# Side-chain replacements in a minibinder against ribonuclease VapC

The target is ribonuclease VapC from Pseudomonadota.

Target sequence: MRYVDTSVLLAYLTPEAGSLAAETFMVSSGEPLAISSWTEVELLSALGVKIRTRQLSKVSAHDVVDTYSRIVSPHLHRIDVDDADHRQAVILLEGWRTTLRASDGLHLAIAAAHEATVFTFDRGMASAGAMLGIPVQLLA

Starting binder sequence: NEIFLIVALLRALLFSPPDSDDDDFEEAKDRLKKALHSFSPHLGPEIKELIDRQLRRFRRRRR

Predicted complex (target, then binder):
Amino acid sequence: MRYVDTSVLLAYLTPEAGSLAAETFMVSSGEPLAISSWTEVELLSALGVKIRTRQLSKVSAHDVVDTYSRIVSPHLHRIDVDDADHRQAVILLEGWRTTLRASDGLHLAIAAAHEATVFTFDRGMASAGAMLGIPVQLLA
Amino acid sequence: NEIFLIVALLRALLFSPPDSDDDDFEEAKDRLKKALHSFSPHLGPEIKELIDRQLRRFRRRRR
């Protein structure tokens, strides 16, 4: 299972420096692509940042949400987040050996519970995965 | 997976720079139309209308 981090999903749906790499990854054949309900929360939050920083109009953000919800997400494996995932995220953050933020820790907890490899543009998440023994692959 | 390619083409069209060549835009639009036609048996009419609505709004903005 290939767990798609929010940074990759955002670059796939909106123009980013990594859009071509995200496209190549999403189109590639392989194990099923997955996201979680947490990924969807972060996508909406990131679109809000783009609106407030005038990178994206509100109309365009609504178009992105419609494209995601009606076209993309039906072809993704959607993971529901539960309380066990939150407890595991606390365990991963304990010891403060990584630079993980709470949101990233939750992604790693969800992916580990489903034996998924995380795909991300975030170097901090990739470094944390290596340290914690959770498969994380950095996209170029 | 052809659906993910269709979405990538749609993103490229919808976020094209305003100063891009009109011939380049029409070519990209033709690529999307061909991909949609090829995948059409797997798309409901509501998805096709969604894509058309987004493209109509973008075209008005380029005028």
């Amino acid at each position: 299972m290939r767990y798609v981090d929010t940074s990759v999903l955002l670059a796939y749906l909106t123009p980013e420096a990594g859009s071509l790499a995200a496209e190549t990854f999403m189109v590639s054949s392989g194990e099923p692509l997955a996201i979680s309900s947490w990924t969807e929360v972060e996508l909406l939050s990131a679109l809000g940042v783009k609106i407030r920083t005038r990178q994206l109009s509100k109309v365009s953000a609504h178009d992105v949400v419609d494209t995601y919800s009606r076209i993309v997400s039906p072809h993704l494996h959607r993971i529901d987040v539960d309380d066990a995932d939150h407890r595991q995220a606390v365990i991963l953050l304990e010891g403060w050996r990584t630079t993980l933020r709470a949101s990233d820790g939750l992604h790693l907890a969800i992916a580990a519970a489903h034996e998924a490899t995380v795909f991300t543009f975030d170097r901090g998440m990739a470094s944390a995965g290596a340290m914690l023994g959770i498969p994380v692959q950095l996209l170029a | 997976n052809e659906i993910f390619l269709i979405v990538a083409l749609l993103r490229a069209l919808l976020f094209s720079p305003p100063d891009s060549d009109d011939d380049d835009f029409e070519e990209a639009k033709d690529r999307l139309k061909k991909a949609l036609h090829s995948f059409s048996p797997h798309l409901g009419p509501e998805i096709k209308e969604l894509i058309d609505r987004q493209l109509r709004r973008f075209r008005r903005r380029r005028r």

Every structure and every effect on binding described here comes from computation, not from measurement.

## 1. I3Y and L10Y

The binder replacements I3Y and L10Y, both in helix 1, are predicted to be strongly deleterious. Originally, I3 rests against target I71 and H75, while L10 only grazes target T67. The variant cannot be placed reliably on the target, so crowding by the tyrosines is just a guess. The starting design remains the running best.

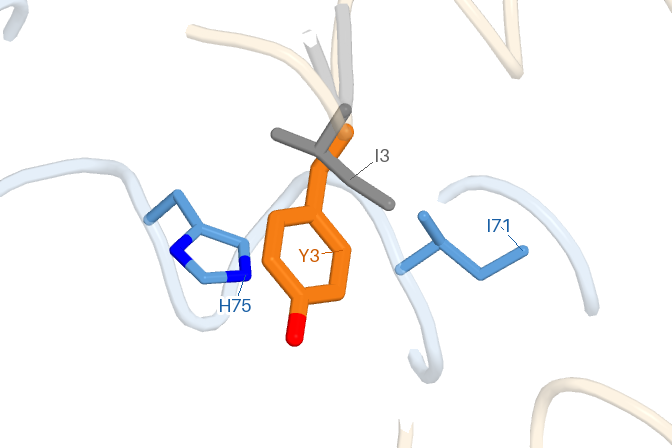
Binder I3Y beside target I71 and H75, with the old side chain in gray, the new one in orange and target residues in blue. The close-ups each come from a single predicted structure, whose polar contacts are dashed; the discussion ignores those that don't recur across predictions.

## 2. E46S and R61D

Making E46S and R61D in binder helix 3 is predicted to be neutral. E46 has only a glancing contact with target R70, whereas S46 forms a backbone hydrogen bond to it. R61 skims target S60, and D61 has no lasting partner. Both positions seem peripheral here, and neither replacement is kept.

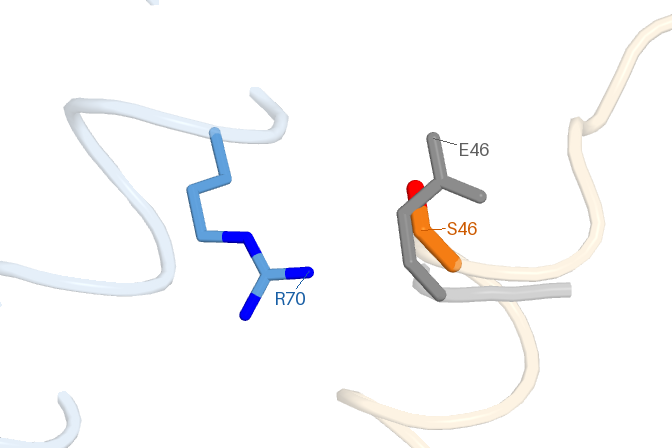
Binder E46S next to target R70.

## 3. A8Q and E46K

With A8Q and E46K, the design is predicted to bind much worse. Binder A8 normally lies against target E23, and E46 is near target R70. Glutamine might crowd the first site and lysine might repel the arginine, but there is no dependable model of the complex to check either idea. Both are discarded.

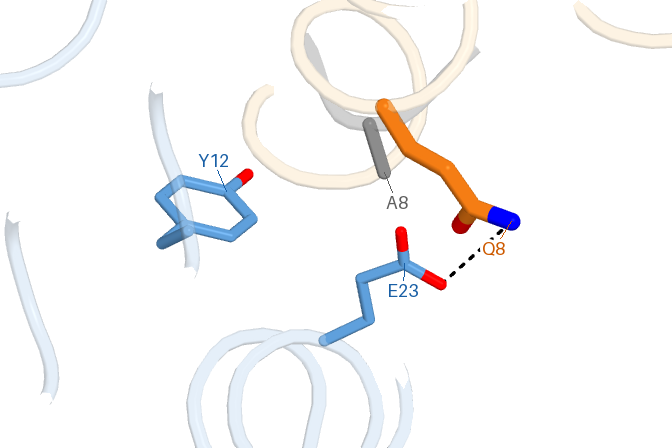
Binder A8Q with target Y12 and E23.

## 4. A8K

A8K alone is predicted to be strongly deleterious and is dropped. A lysine beside target E23 looks like a chance for a salt bridge, yet no convincing bound arrangement emerges. One possibility is that it interferes with binder R11, which sits one helical turn away and already pairs with that glutamate.

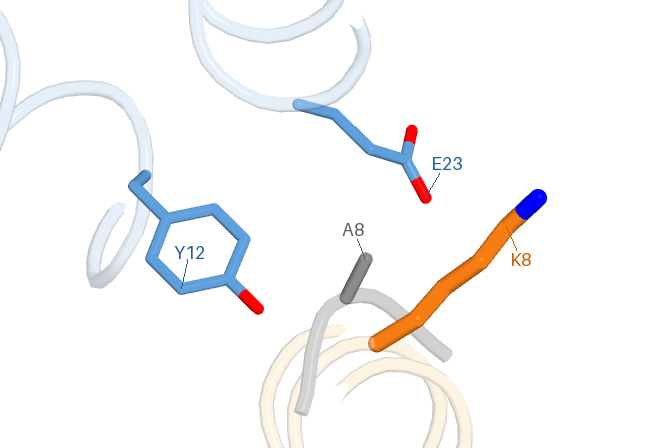
Binder A8K with target Y12 and E23.

## 5. I47M and R57K

The helix 3 pair I47M and R57K is predicted to bind far worse. In the running best, I47 nestles against target R70 and I71, and R57 forms a salt bridge with target D63. The replacements preserve hydrophobicity and charge, yet the binder's placement becomes uncertain, leaving the cause unresolved. Neither is retained.

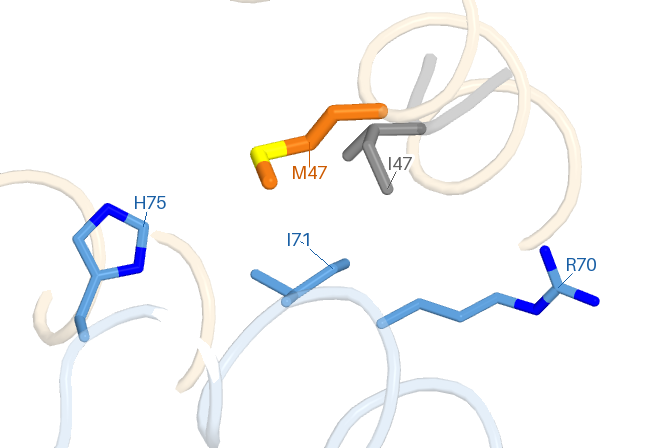
Binder I47M near target R70, I71 and H75.

## 6. A8F and I47V

Combining A8F with I47V is predicted to be deleterious. The F8 ring reaches target Y12 and S19 as well as E23, while the shorter V47 holds target I71 but loses R70. Binder R11 also loses its salt bridge to target E23, perhaps because the ring intrudes. A new bridge from binder R53 to target D66 apparently fails to compensate, and the running best stands.

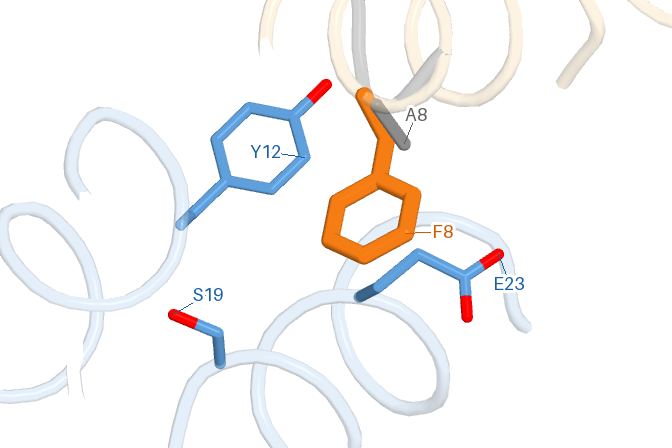
Binder A8F among target Y12, S19 and E23.

## 7. Q54M and F58Y

Q54M with F58Y is predicted to be beneficial, and this variant becomes the running best. In helix 3, Q54 hydrogen-bonds to target T67 and the backbone of target D63. M54 gives up those bonds but stays against D63. Neither aromatic residue at binder position 58 makes a persistent contact. Methionine may be cheaper to bury than a polar amide, but the contacts do not explain the gain or show which replacement supplies it.

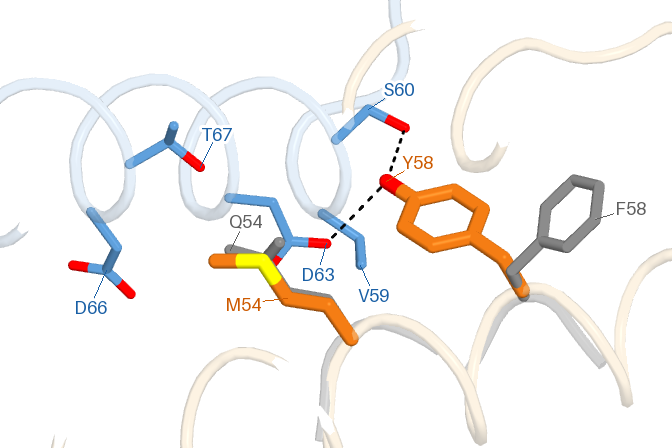
Binder Q54M and F58Y with target V59, S60, D63, D66 and T67.

## 8. N1P and I3F

Much worse binding is predicted for N1P with I3F, so the pair is dropped. F3 keeps the isoleucine's partners, target I71 and H75. At the binder's N terminus, N1 brushes target V27 and H75, and P1 brushes only V27. Binder F4 gains target V72, while binder I47 loses target R70. These modest shifts leave so large a penalty unexplained.

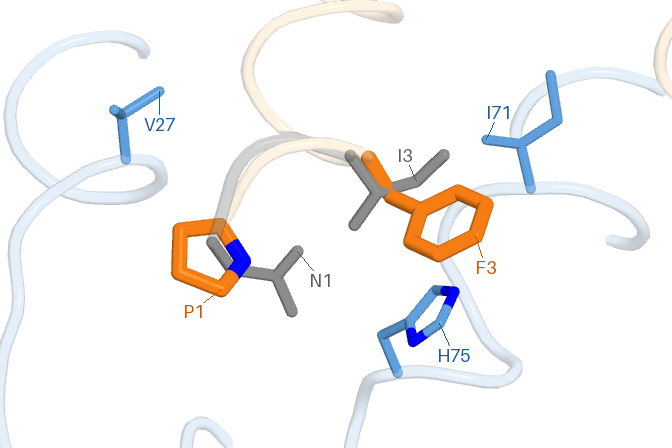
Binder I3F and N1P near target V27, I71 and H75.

## 9. L50F

L50F is predicted to bind worse and is not kept. Leucine at this helix 3 position touches target D66, R70 and I71, and phenylalanine adds T67. The extra contact brings no predicted benefit, possibly because a rigid ring fits this largely polar stretch of target helix poorly.

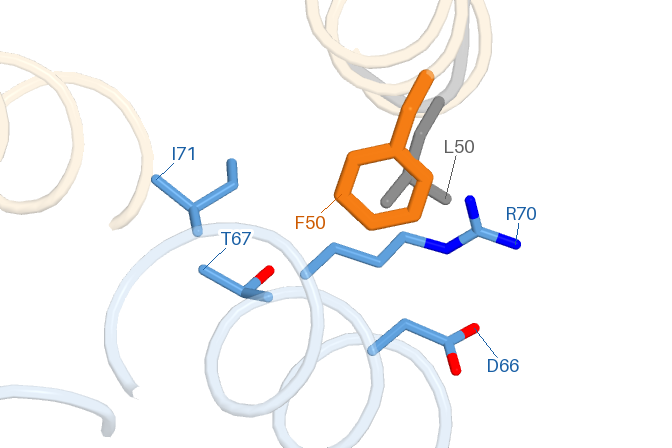
Binder L50F against target D66, T67, R70 and I71.

## 10. N1P

On its own, N1P is predicted to be deleterious, so asparagine stays. The faint contact with target H75 again disappears while that with V27 remains. Proline may restrict the terminal backbone, which hydrogen-bonds to target V27 in the starting design. The penalty is smaller than in variant 8, suggesting that I3F adds to the harm there.

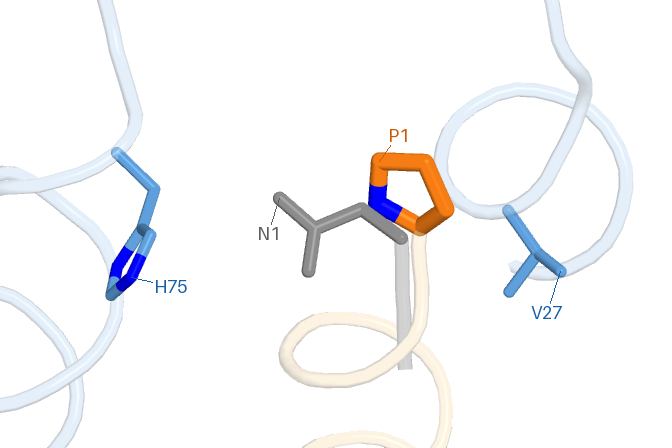
Binder N1P beside target V27 and H75.

## 11. A8I and L50F

Together, A8I and L50F are predicted to be strongly deleterious, and both are set aside. I8 still meets target E23, and F50 again adds target T67. Elsewhere, binder F4 trades target V27 for V72, binder F15 trades target S60 for T14, binder L14 gains target D63, and binder I47 loses target R70. The loss exceeds that of L50F alone, so the branched isoleucine may shift how this binder sits.

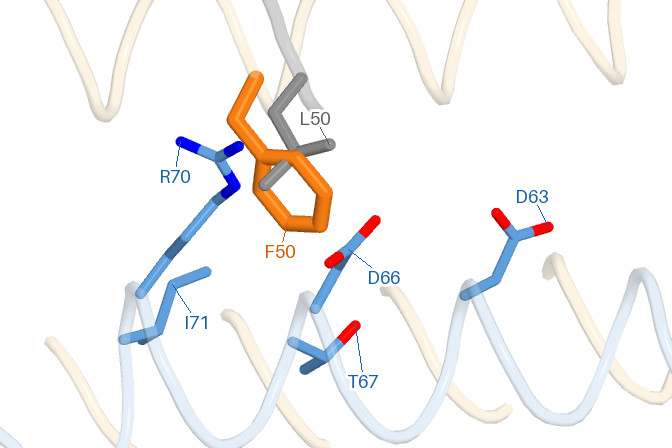
Binder L50F with target D63, D66, T67, R70 and I71.

## 12. I47G

The I47G variant is predicted to bind worse and is discarded. Removing the side chain reduces packing against target R70 and I71 to a light touch on I71. Binder L43 picks up a contact with that isoleucine, apparently an inadequate substitute. Glycine may also destabilize helix 3.

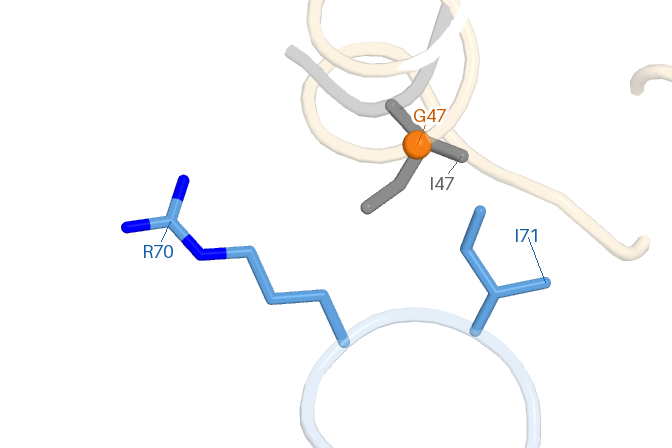
Binder I47G opposite target R70 and I71.

## 13. I3F and L14M

Pairing I3F with L14M is predicted to be strongly beneficial, and both enter the running best. F3 lies against target I71 and H75, as I3 does. Farther along helix 1, M14 reaches target D63, where L14 has no stable contact. Binder F4 gains target V72, and binder F15 exchanges target S60 for T14.

The pair may seat the helix better at both ends. Given variant 8, it is tempting to credit methionine, but neither replacement is tested alone.

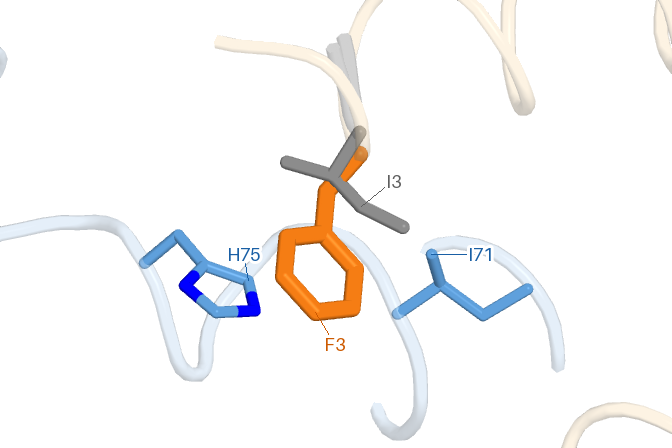
Binder I3F against target I71 and H75.

## 14. N1F and F15Y

For N1F with F15Y, the prediction is much worse binding. F1 loses the backbone hydrogen bond between N1 and target V27. F15 covers target T14, P15, L56 and V64, but Y15 retains only P15, suggesting that its hydroxyl is unwelcome in this mostly hydrophobic patch. Binder R11 also loses a hydrogen bond to the backbone of target A11. Either replacement could be responsible, and neither is kept.

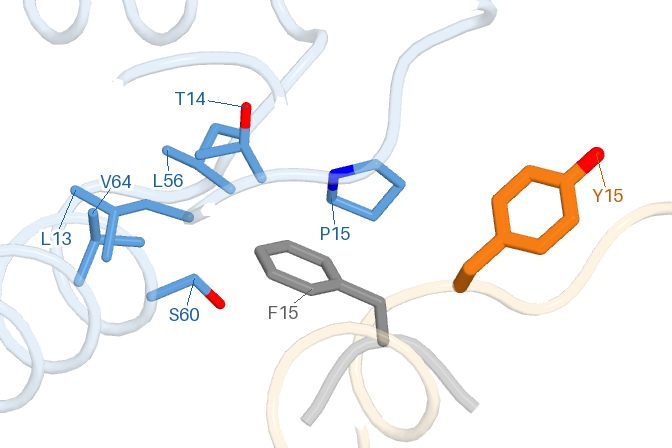
Binder F15Y with target L13, T14, P15, L56, S60 and V64.

## 15. L50Y and R53Y

L50Y and R53Y are jointly predicted to be deleterious, leaving the running best unchanged. L50 now touches only target R70, whereas Y50 spans target D66, T67, R70 and I71 and hydrogen-bonds to T67. Y53 removes a positive charge near target R70 but finds no steady partner. These changes look favorable and do not account for the outcome, although binder F15 does lose target T14.

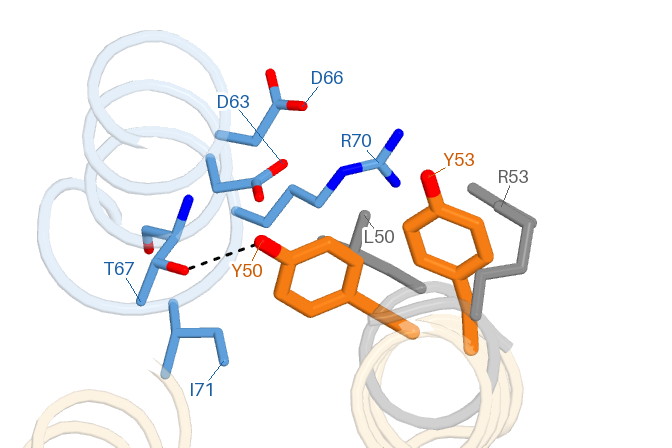
Binder L50Y and R53Y near target D63, D66, T67, R70 and I71.

## 16. R11K

R11K is predicted to bind better and joins the running best. In helix 1, the arginine hydrogen-bonds to the backbone of target A11 and Y12, leans on target L13 and T14, and pairs with target E23. Lysine preserves all of this and adds hydrogen bonds to target S19 and the T14 backbone, plus packing against Y12. Binder L5 also gains target V27. The compact ammonium group probably fits this cluster of acceptors better than a broad, flat guanidinium.

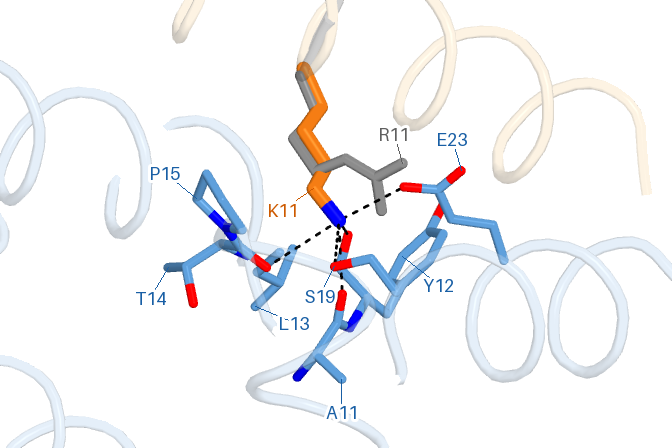
Binder R11K among target A11, Y12, L13, T14, P15, S19 and E23.

## 17. A8I and L50F

On this running best, A8I with L50F is predicted to be neutral and is not adopted. I8 adds target Y12 to its E23 contact, and F50 extends from target R70 to D66, T67 and I71. Binder N1, F4 and L5 all lose their hold on target V27, which may cancel any gain. The contrast with variant 11 shows how much an outcome can depend on the surrounding sequence.

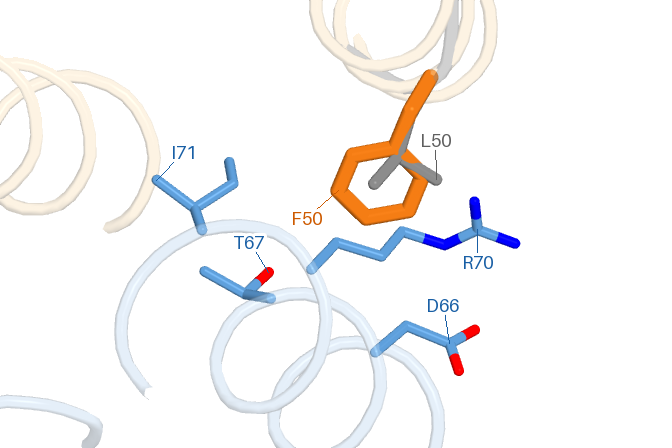
Binder L50F beside target D66, T67, R70 and I71.

## 18. L50F

Alone, L50F is again predicted to be deleterious, so leucine stays. The ring adds target D66, T67 and I71, but binder E46 loses its salt bridge with target R70, and binder F15 loses target T14. Comparison with variant 17 suggests that A8I offsets the penalty in this background.

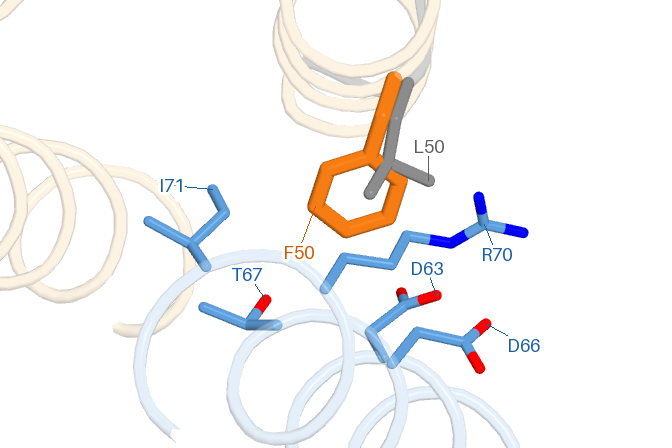
Binder L50F alongside target D63, D66, T67, R70 and I71.

## The final design and what the predictions favor

The best design overall is variant 16, which carries I3F, R11K, L14M, Q54M and F58Y. Its interface is confidently modelled, and it is predicted to bind far better than the starting design.

Final binder sequence: NEFFLIVALLKALMFSPPDSDDDDFEEAKDRLKKALHSFSPHLGPEIKELIDRMLRRYRRRRR

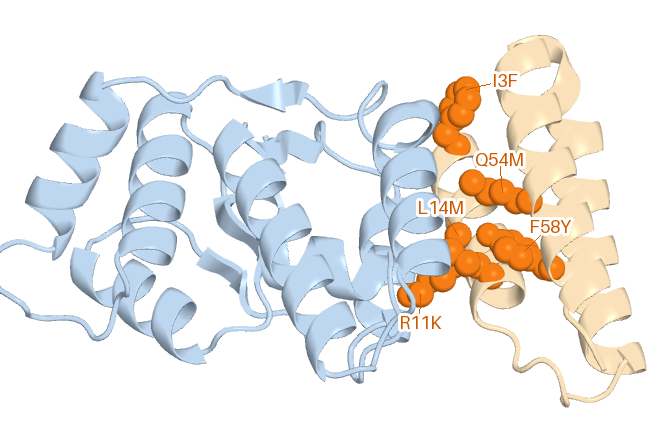
The whole final complex, with the target in pale blue, the binder in pale orange and side chains that differ from the start as orange spheres.

The predictions favor a hydrophobic face on binder helix 1. F3, F4 and V7 cover a target surface that includes Y12, M26, V27, I71, V72 and H75, while binder F15 occupies the patch around target P15, L56 and V64. Between them, binder position 11 does better with lysine than arginine, engaging the target's backbone, S19 and E23.

On helix 3, the models favor aliphatic I47, L50 and I51 along target R70 and I71. Target D63 is surrounded by binder M14 and M54, a salt bridge from R57 and, in the final model, a hydrogen bond from Y58. The support for F3 with M14, and for M54 with Y58, applies to each as a pair.

In the binder, the predictions argue against proline at position 1, lysine at 8, glycine at 47 and aromatic rings at 50. Tyrosine at 3, 10 or 15 is suspect, though tested only in pairs. Alanine is the safest choice at 8, where tolerance for isoleucine depends on the background. Overall, they favor side chains that fit without disturbing existing contacts, since touching more of the target often brings no predicted gain.